The starting design is a nanobody of 117 residues, modelled against a polymerase beta nucleotidyltransferase domain-containing protein from Bacteroidia.

Target sequence: MDQTTINQIIHHLKESLINSGIKVDSIALFGSALTGEMHDDSDIDIIVVSADFNGKDIFERAKLTMFPEIMTFRKFKLPMDILNMSPEEYNQMNQKLMFQTKIVA

Starting nanobody: QVQLQESGGGLVQAGGSLRLSCKASGITSRIYNMTWYRQAPGKERELVALIKSKFEIDTVDSVKGRFTISRDNVQNTVYLEMNNLKPEDTAVYYCNANTWTSFTDYWGQGTQVTVSS

Structure prediction before any mutation:
């Protein structure tokens, strides 16, 4: 999968989130999508950072984001693994995940 | 048509363990998320555990450290491992799923878990 396709997915996801009323502070890539080690069955590993996730558990966040995430899948038909984090969680998590993320939107 | 079938419930002594399964059939794409709920007699249905991805897994505080949710994508099955069971865990347990191709959720019929003191 080339970088142009990943960029298109990320921009569509961001726009879909915004159209659903979610403020998007940033979107980051991690995992094989970042390292270039993607296989045909690999997920695109994505982090959505939003202050709208403050004070919400993962159930509440999934309800907020399910529609835009499914719409993105339906357009591109490529598997994604999307984590929804507050800005504070993202900053604290950097040391706890693979230590490598890249903000791309 | 997506159909969810719970199994693994039963009667167990306090301190015991059970493994619940939720098998999804009629799936044409990956499951977006799976959630376990439970409902005790006279109480509202309550959230127990969710699995959305390999990184978004959580359980509610009352079962944290005792219950573990996991998924087998090959068999389209989600498991709830319940350890150190207590009488207050007695309930009908329901699984719920959303898929990447549907905006509606799906419910299983429930499985009874009874924990005796």
């Amino acid at each position: 999968m080339d970088q142009t396709t990943i960029n298109q997915i990320i921009h569509h996801l961001k726009e879909s989130l915004i159209n659903s009323g979610i403020k998007v502070d940033s979107i980051a890539l991690f995992g094989s999508a970042l390292t270039g080690e993607m296989h045909d069955d690999s997920d695109i590993d994505i982090i959505v950072v939003s202050a709208d996730f403050n004070g919400k558990d993962i159930f509440e966040r999934a309800k907020l984001t399910m529609f835009p995430e499914i719409m993105t899948f339906r357009k591109f038909k490529l598997p994604m693994d999307i984590l929804n984090m507050s800005p504070e969680e993202y900053n604290q998590m950097n040391q706890k995940l693979m230590f490598q993320t890249k903000i791309v939107a | 048509q997506v159909q969810l079938q719970e199994s693994g419930g039963g009667l167990v002594q306090a301190g015991g363990s059970l493994r619940l399964s939720c098998k999804a059939s009629g799936i044409t794409s990956r499951i977006y998320n799976m959630t376990w709920y439970r409902q005790a007699p006279g109480k509202e249905r309550e959230l127990v555990a969710l699995i959305k991805s390999k990184f978004e897994i959580d359980t509610v505080d009352s079962v944290k450290g005792r219950f573990t949710i996991s998924r087998d994508n090959v068999q389209n099955t989600v498991y709830l491992e319940m350890n150190n069971l207590k009488p207050e865990d007695t309930a009908v347990y329901y699984c719920n799923a959303n898929t990447w191709t549907s905006f509606t959720d799906y419910w299983g019929q429930g499985t009874q878990v009874t924990v005796s003191s």

Numbering runs sequentially along each chain, not by an antibody scheme. The nanobody's Y32 (CDR1) and N98, W100 and F103 (CDR3) lie along a largely hydrophobic helical surface, from target M66 to R74. Its T35, framework L47 and CDR2 L50 cover target F59, while F55 (CDR2) reaches target F30 and L83. Binder R30 and K52 form salt bridges with target D43 and E69, respectively.

All structures and outcomes here are calculated, with nothing measured. Every swap is in the nanobody, and each round is compared with the current lead, initially the starting design.

What happens with T35E, L50R and F103Y?

Prediction: The variant ranks worse and has no reliable pose. T35 and L50 cover target F59, so charges there plausibly suit that greasy patch poorly. The swap at 103 also adds a hydroxyl near target F67, I70, M71 and R74.

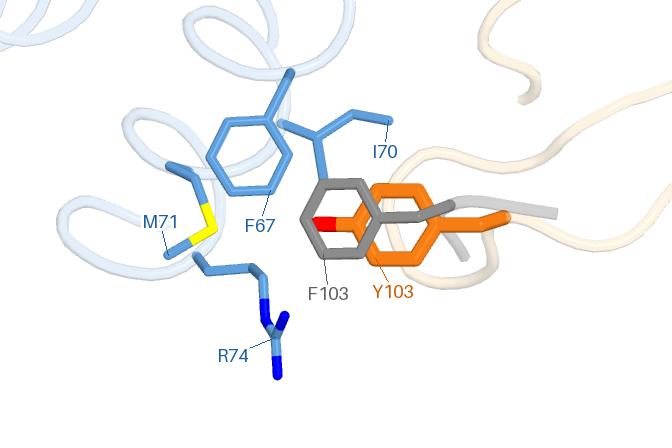
F103Y beside target F67, I70, M71 and R74, with the old side chain gray, the new one orange and target residues blue. Dashes in these pictures mark polar contacts in a single prediction; only those that persist from model to model count as bonds in the text.

How do Y32R, S53D and F55W fare?

Prediction: They rank far worse, and the model cannot place the binder with confidence. Arginine removes the ring lying on target M66 and E69, while tryptophan enlarges the one against target F30 and L83. S53 hydrogen-bonds to target D81, which an aspartate might repel.

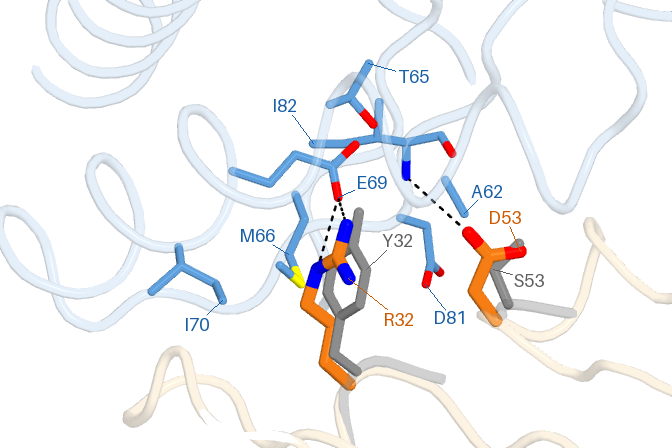
Y32R and S53D with target M66, E69 and D81.

What follows from D58G, N98Y and T101S?

Prediction: The set is predicted to be advantageous and becomes the current lead. Glycine withdraws an acid from hydrophobic target I58, Y98 offers target M66 a ring in place of an amide, and S101 only grazes target R74. Binder Y32 gains target I70, F55 gains target F99, and E56 gains a hydrogen bond to target N84, though K52 loses its bond to the target's I82 backbone. A better hydrophobic match may explain the gain, but no swap is isolated.

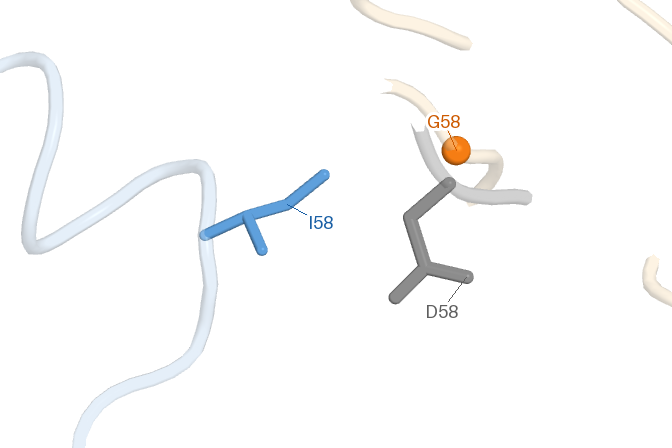
D58G next to target I58.

What about R30L, K54D and F55K?

Prediction: This variant is predicted to bind much more weakly. L30 trades the salt bridge with target D43 for contact with target F73. D54 loses a faint touch on target D45 and D81, both acids. K55 keeps target L83 but leaves F30 and F99. Lost charge pairing and aromatic packing probably both matter.

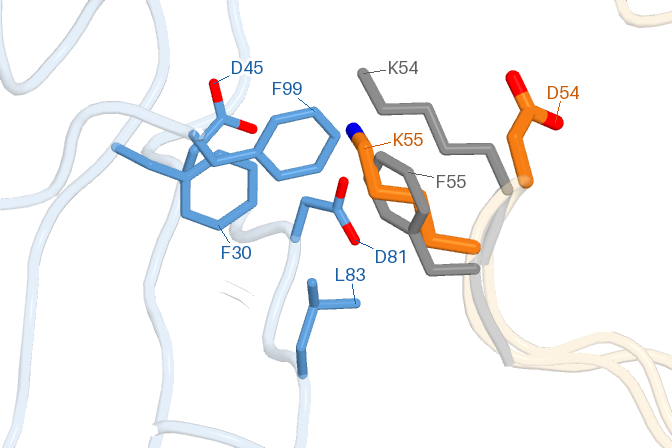
F55K and K54D among target F30, D45, D81, L83 and F99.

Where do S53K, T59F and F103Q leave the design?

Prediction: It ranks far worse, with no dependable placement. Glutamine brings a polar group to target F67, I70 and M71, a likely mismatch. The other swaps add bulk where S53 bonds to target D81 and T59 skims target F59.

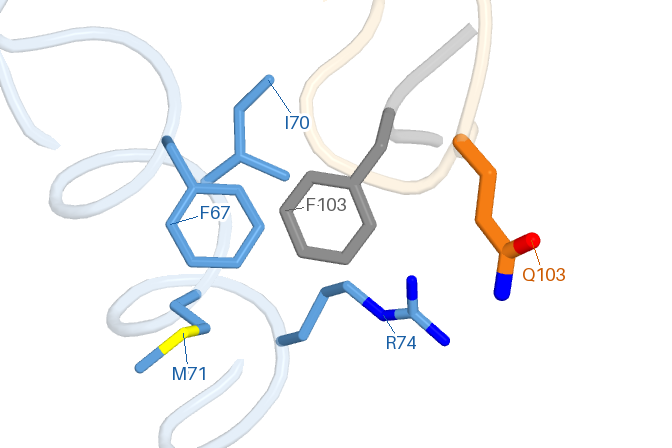
F103Q, laid onto the earlier pose, with target F67, I70, M71 and R74.

How does the lead respond to Y32H, W100M and F103A?

Prediction: The combination is predicted to be damaging. H32 keeps the hydrogen bond to target E69 but loses I70. M100 no longer reaches target M80, and A103 retains only target F67. The smaller side chains seem to leave the helix less well covered.

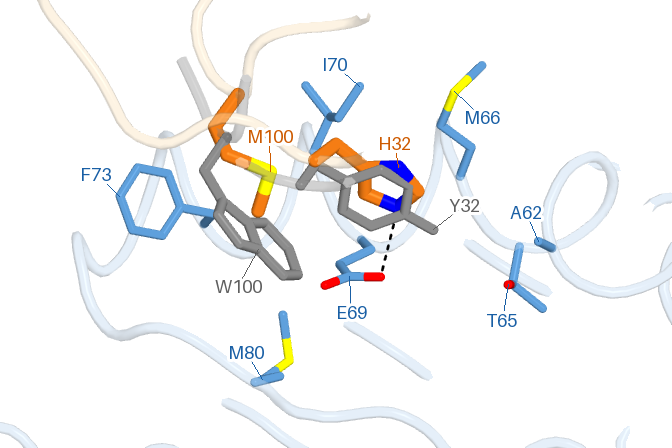
W100M and Y32H with target M66, E69, I70, F73 and M80.

What comes of G58D, Y98W and T99V?

Prediction: Much weaker binding is predicted. W98 adds target F67 to its contact with M66, and V99, like threonine, hardly meets target I70. D58 returns an acid to target I58, and binder E56 loses its bond to target N84. The acid may be costly, but the starting design has it too, and the contacts do not explain so large a drop.

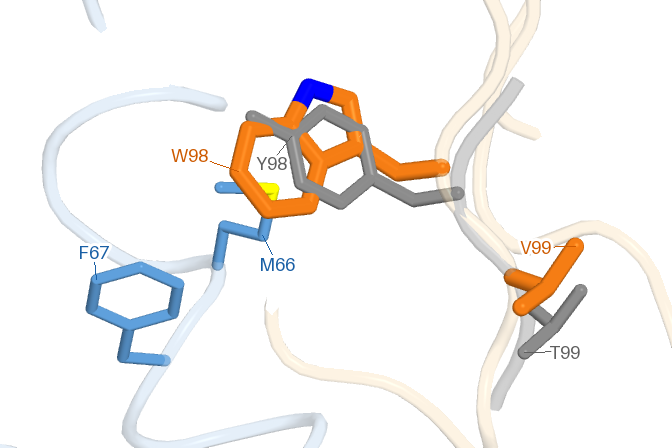
Y98W and T99V near target M66 and F67.

What do T28I, I57M and F103L do?

Prediction: The variant is predicted to bind more tightly and takes over as the current lead. Position 28, in CDR1, makes no lasting contact either way, and position 57, in CDR2, still only brushes target I58. L103 keeps target F67, I70 and M71 while releasing R74, so leucine appears sufficient for this hydrophobic patch. Binder K52 regains the target's I82 backbone, while F55 loses target F99 and E56 its bond to target N84. These shifts do not clearly explain the gain.

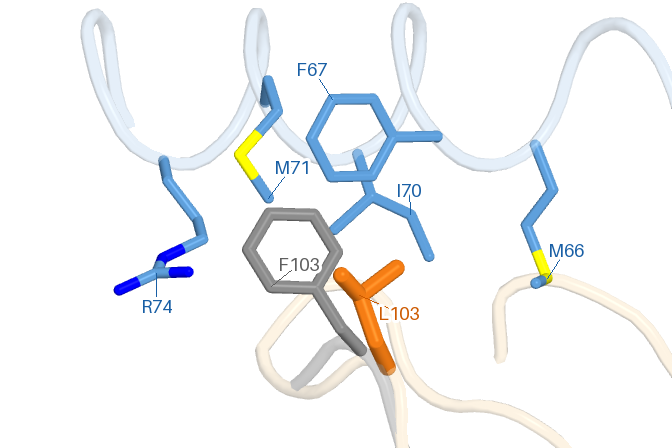
F103L against target F67, I70, M71 and R74.

How do F55G, Y98H and T99V compare?

Prediction: They rank far worse, leaving the pose uncertain. Glycine has no side chain to offer target F30 and L83, and histidine is a smaller, more polar partner for target M66. Both may matter more than the peripheral swap at 99.

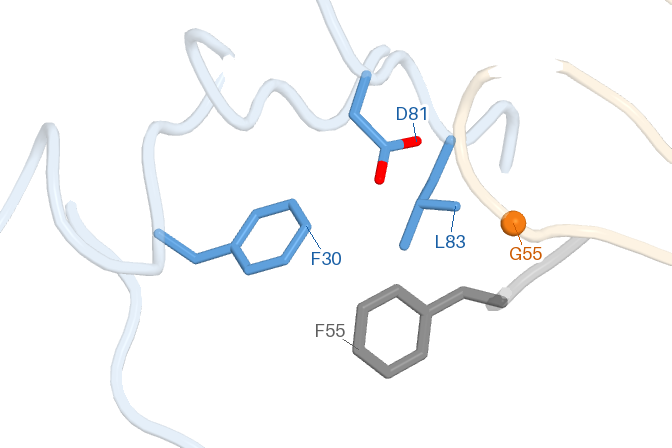
F55G, laid onto the earlier pose, with target F30, D81 and L83.

What is the effect of S53R, F55K and W100Y?

Prediction: The set is predicted to be severely damaging. R53 pairs with target D43, but binder R30 loses that same salt bridge. K55 pairs with target D45 and D81 while leaving L83. Y100 gains a backbone hydrogen bond with target R74 but gives up E69 and M80. The new polar links apparently cannot repay the lost packing.

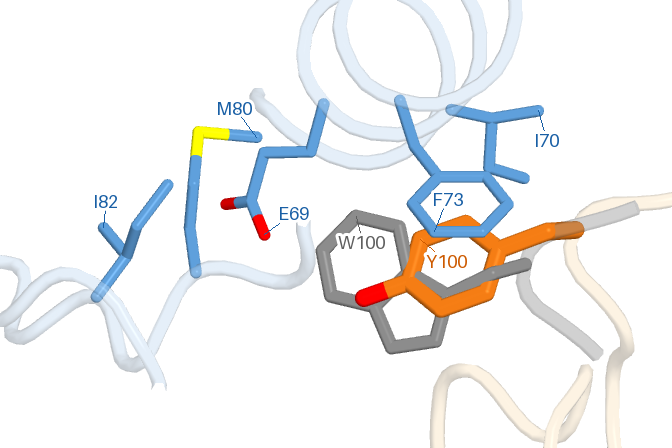
W100Y with target E69, I70, F73, M80 and I82.

What happens with Y32L, L50F and T59M?

Prediction: This design ranks far worse, and no trustworthy pose emerges. Leucine cannot reproduce Y32's hydrogen bond to target E69, and larger residues at 50 and 59 may crowd the area around target F59.

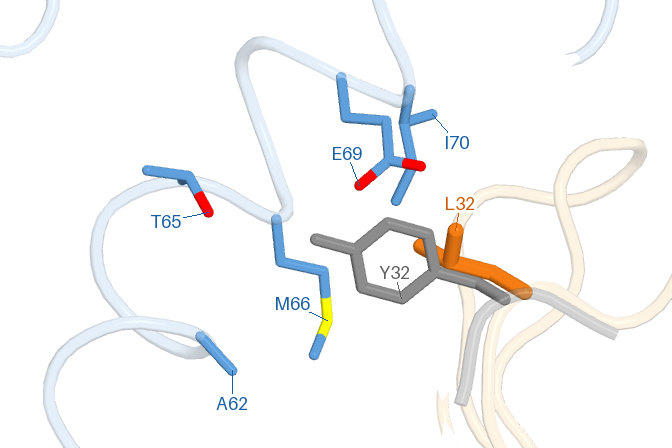
Y32L beside target M66, E69 and I70.

How about Y32Q, Y98D and L103I?

Prediction: Binding is predicted to be far weaker, with the docking unresolved. Both rings on target M66 give way to polar groups, one charged, which probably suits methionine poorly. Isoleucine also changes the branching against target F67, I70 and M71.

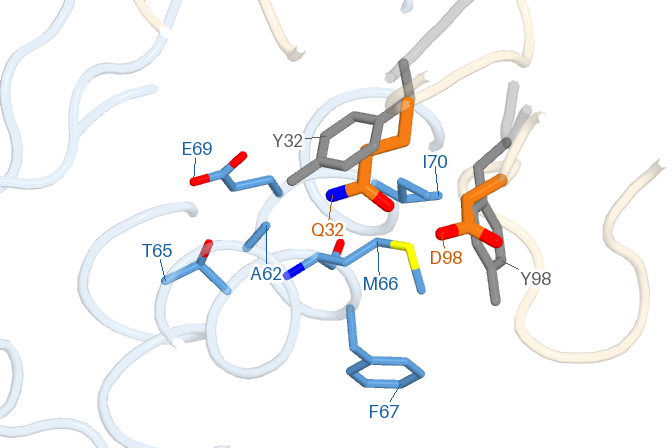
Y32Q and Y98D, laid onto the earlier pose, with target M66, E69 and I70.

Where do K52A, Y98H and L103Y rank?

Prediction: They rank far worse. H98 still meets target M66, and Y103 adds packing and a hydrogen bond with target R74. A52, however, forfeits both the salt bridge to target E69 and the bond to the I82 backbone. Losing that lysine is a plausible cause, though it is not tested alone.

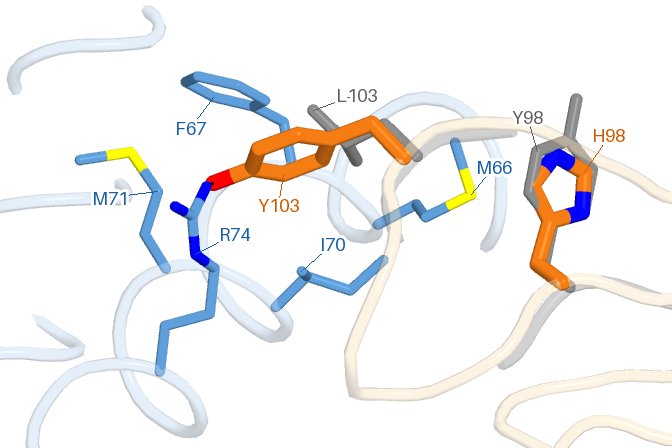
L103Y and Y98H with target M66, F67, I70, M71 and R74.

What follows from Y32F, M57L and W100Y?

Prediction: The variant is predicted to bind more weakly. F32 preserves the packing but lacks the hydroxyl that bonds to target E69. Y100 again loses target E69 and M80, suggesting that tryptophan's larger ring system fits better. L57 stays at the fringe of target I58.

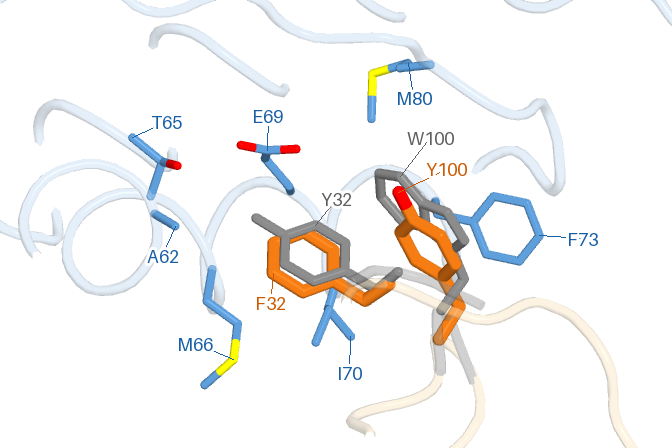
W100Y and Y32F with target M66, E69, I70, F73 and M80.

How do F55E, T59N and L103F fare?

Prediction: They are predicted to be highly damaging, and the binder finds no convincing position. Phenylalanine at 103 is present in earlier leads, and T59 hardly contacts the target. Suspicion therefore falls on E55, which replaces the ring on target F30 and L83 with an acid near target D81.

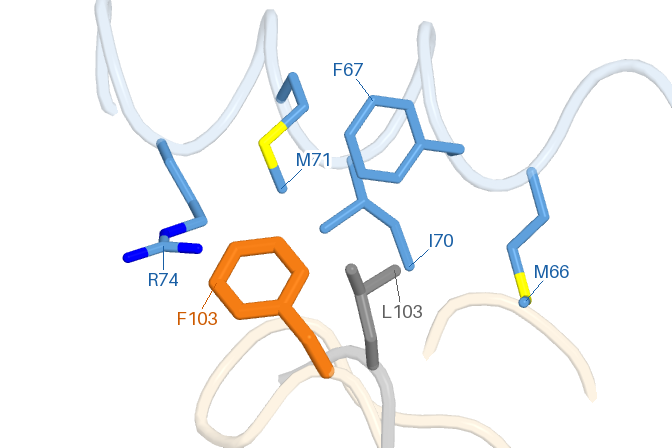
L103F, laid onto the earlier pose, with target F67, I70, M71 and R74.

What comes of Y32L, E56M and G58S?

Prediction: The result ranks far worse and cannot be docked reliably. E56's contact with target L83 is altered, and serine adds a hydroxyl near target I58. Position 32 again loses its ring and its bond to target E69, a likely contributor.

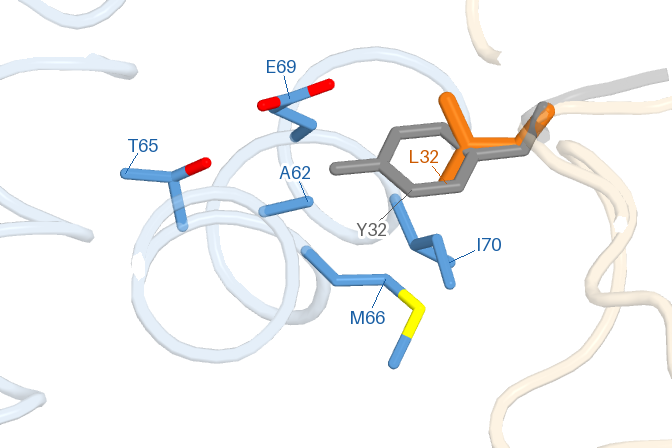
Y32L with target T65, M66, E69 and I70.

What do Y32K, L50A and F55V do?

Prediction: Much weaker binding is expected, with no secure pose. Lysine could in principle pair with target E69, but the set strips hydrophobic surface from three areas: target M66 and I70, I58 and F59, and F30 and L83.

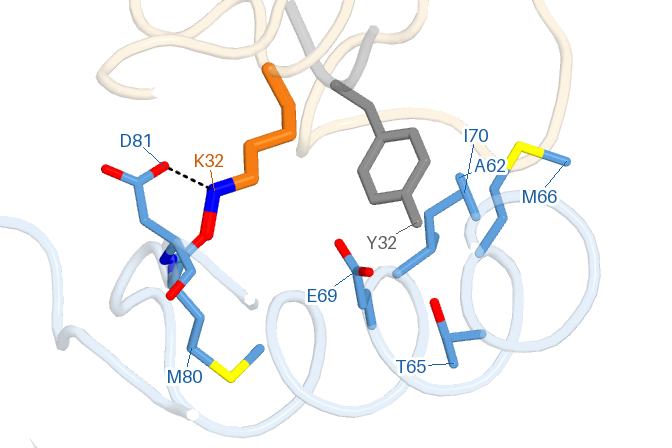
Y32K near target M66, E69 and I70.

What happens with F55G, M57L and T99S?

Prediction: This variant ranks far worse, its placement in doubt. Positions 57 and 99 only skim target I58 and I70, so removing the ring from target F30 and L83 is the likeliest cause.

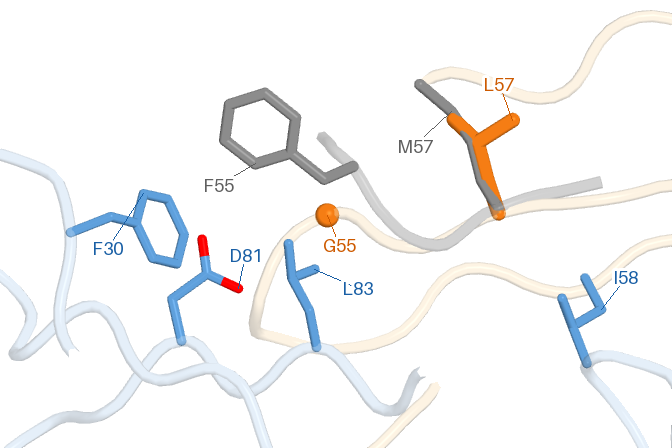
F55G and M57L, laid onto the earlier pose, with target F30, I58, D81 and L83.

The best design overall carries D58G, N98Y and T101S together with T28I, I57M and F103L. It ranks far better than the start, and its predicted interface is moderately confident.

Final nanobody: QVQLQESGGGLVQAGGSLRLSCKASGIISRIYNMTWYRQAPGKERELVALIKSKFEMGTVDSVKGRFTISRDNVQNTVYLEMNNLKPEDTAVYYCNAYTWSSLTDYWGQGTQVTVSS

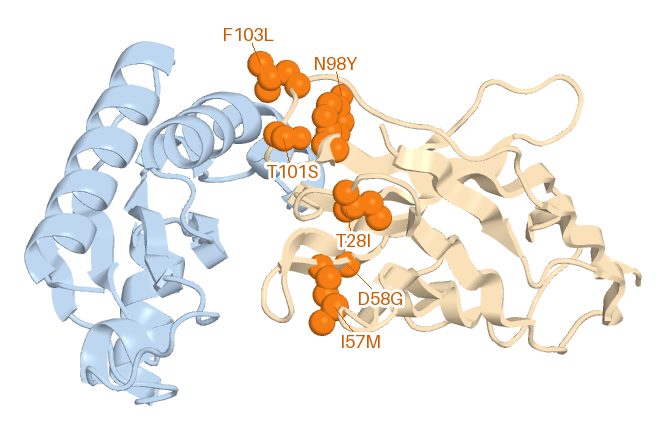
The whole final complex, with the target pale blue, the binder pale orange and side chains that differ from the start as orange spheres.

The predictions favor broad hydrophobic coverage of the target's helical surface, secured by a few polar links, although grouped swaps make each preference an inference. On the binder, they favor tyrosine at 32 for packing and a hydrogen bond to target E69, tyrosine at 98 over target M66, tryptophan at 100 reaching target F73 and M80, and leucine at 103 against target F67, I70 and M71. Phenylalanine at 55 suits target F30 and L83, since every variant replacing it ranks far worse. Around target I58 and F59, the favored binder residues are hydrophobic L47, L50 and V60, with glycine at 58.

The favored polar partners are binder R30 for target D43, K52 for target E69 and the I82 backbone, and a small S53 for target D81. The predictions argue against placing charges on the hydrophobic patches, shrinking the rings at 32, 55 and 100, or trading their packing for extra salt bridges.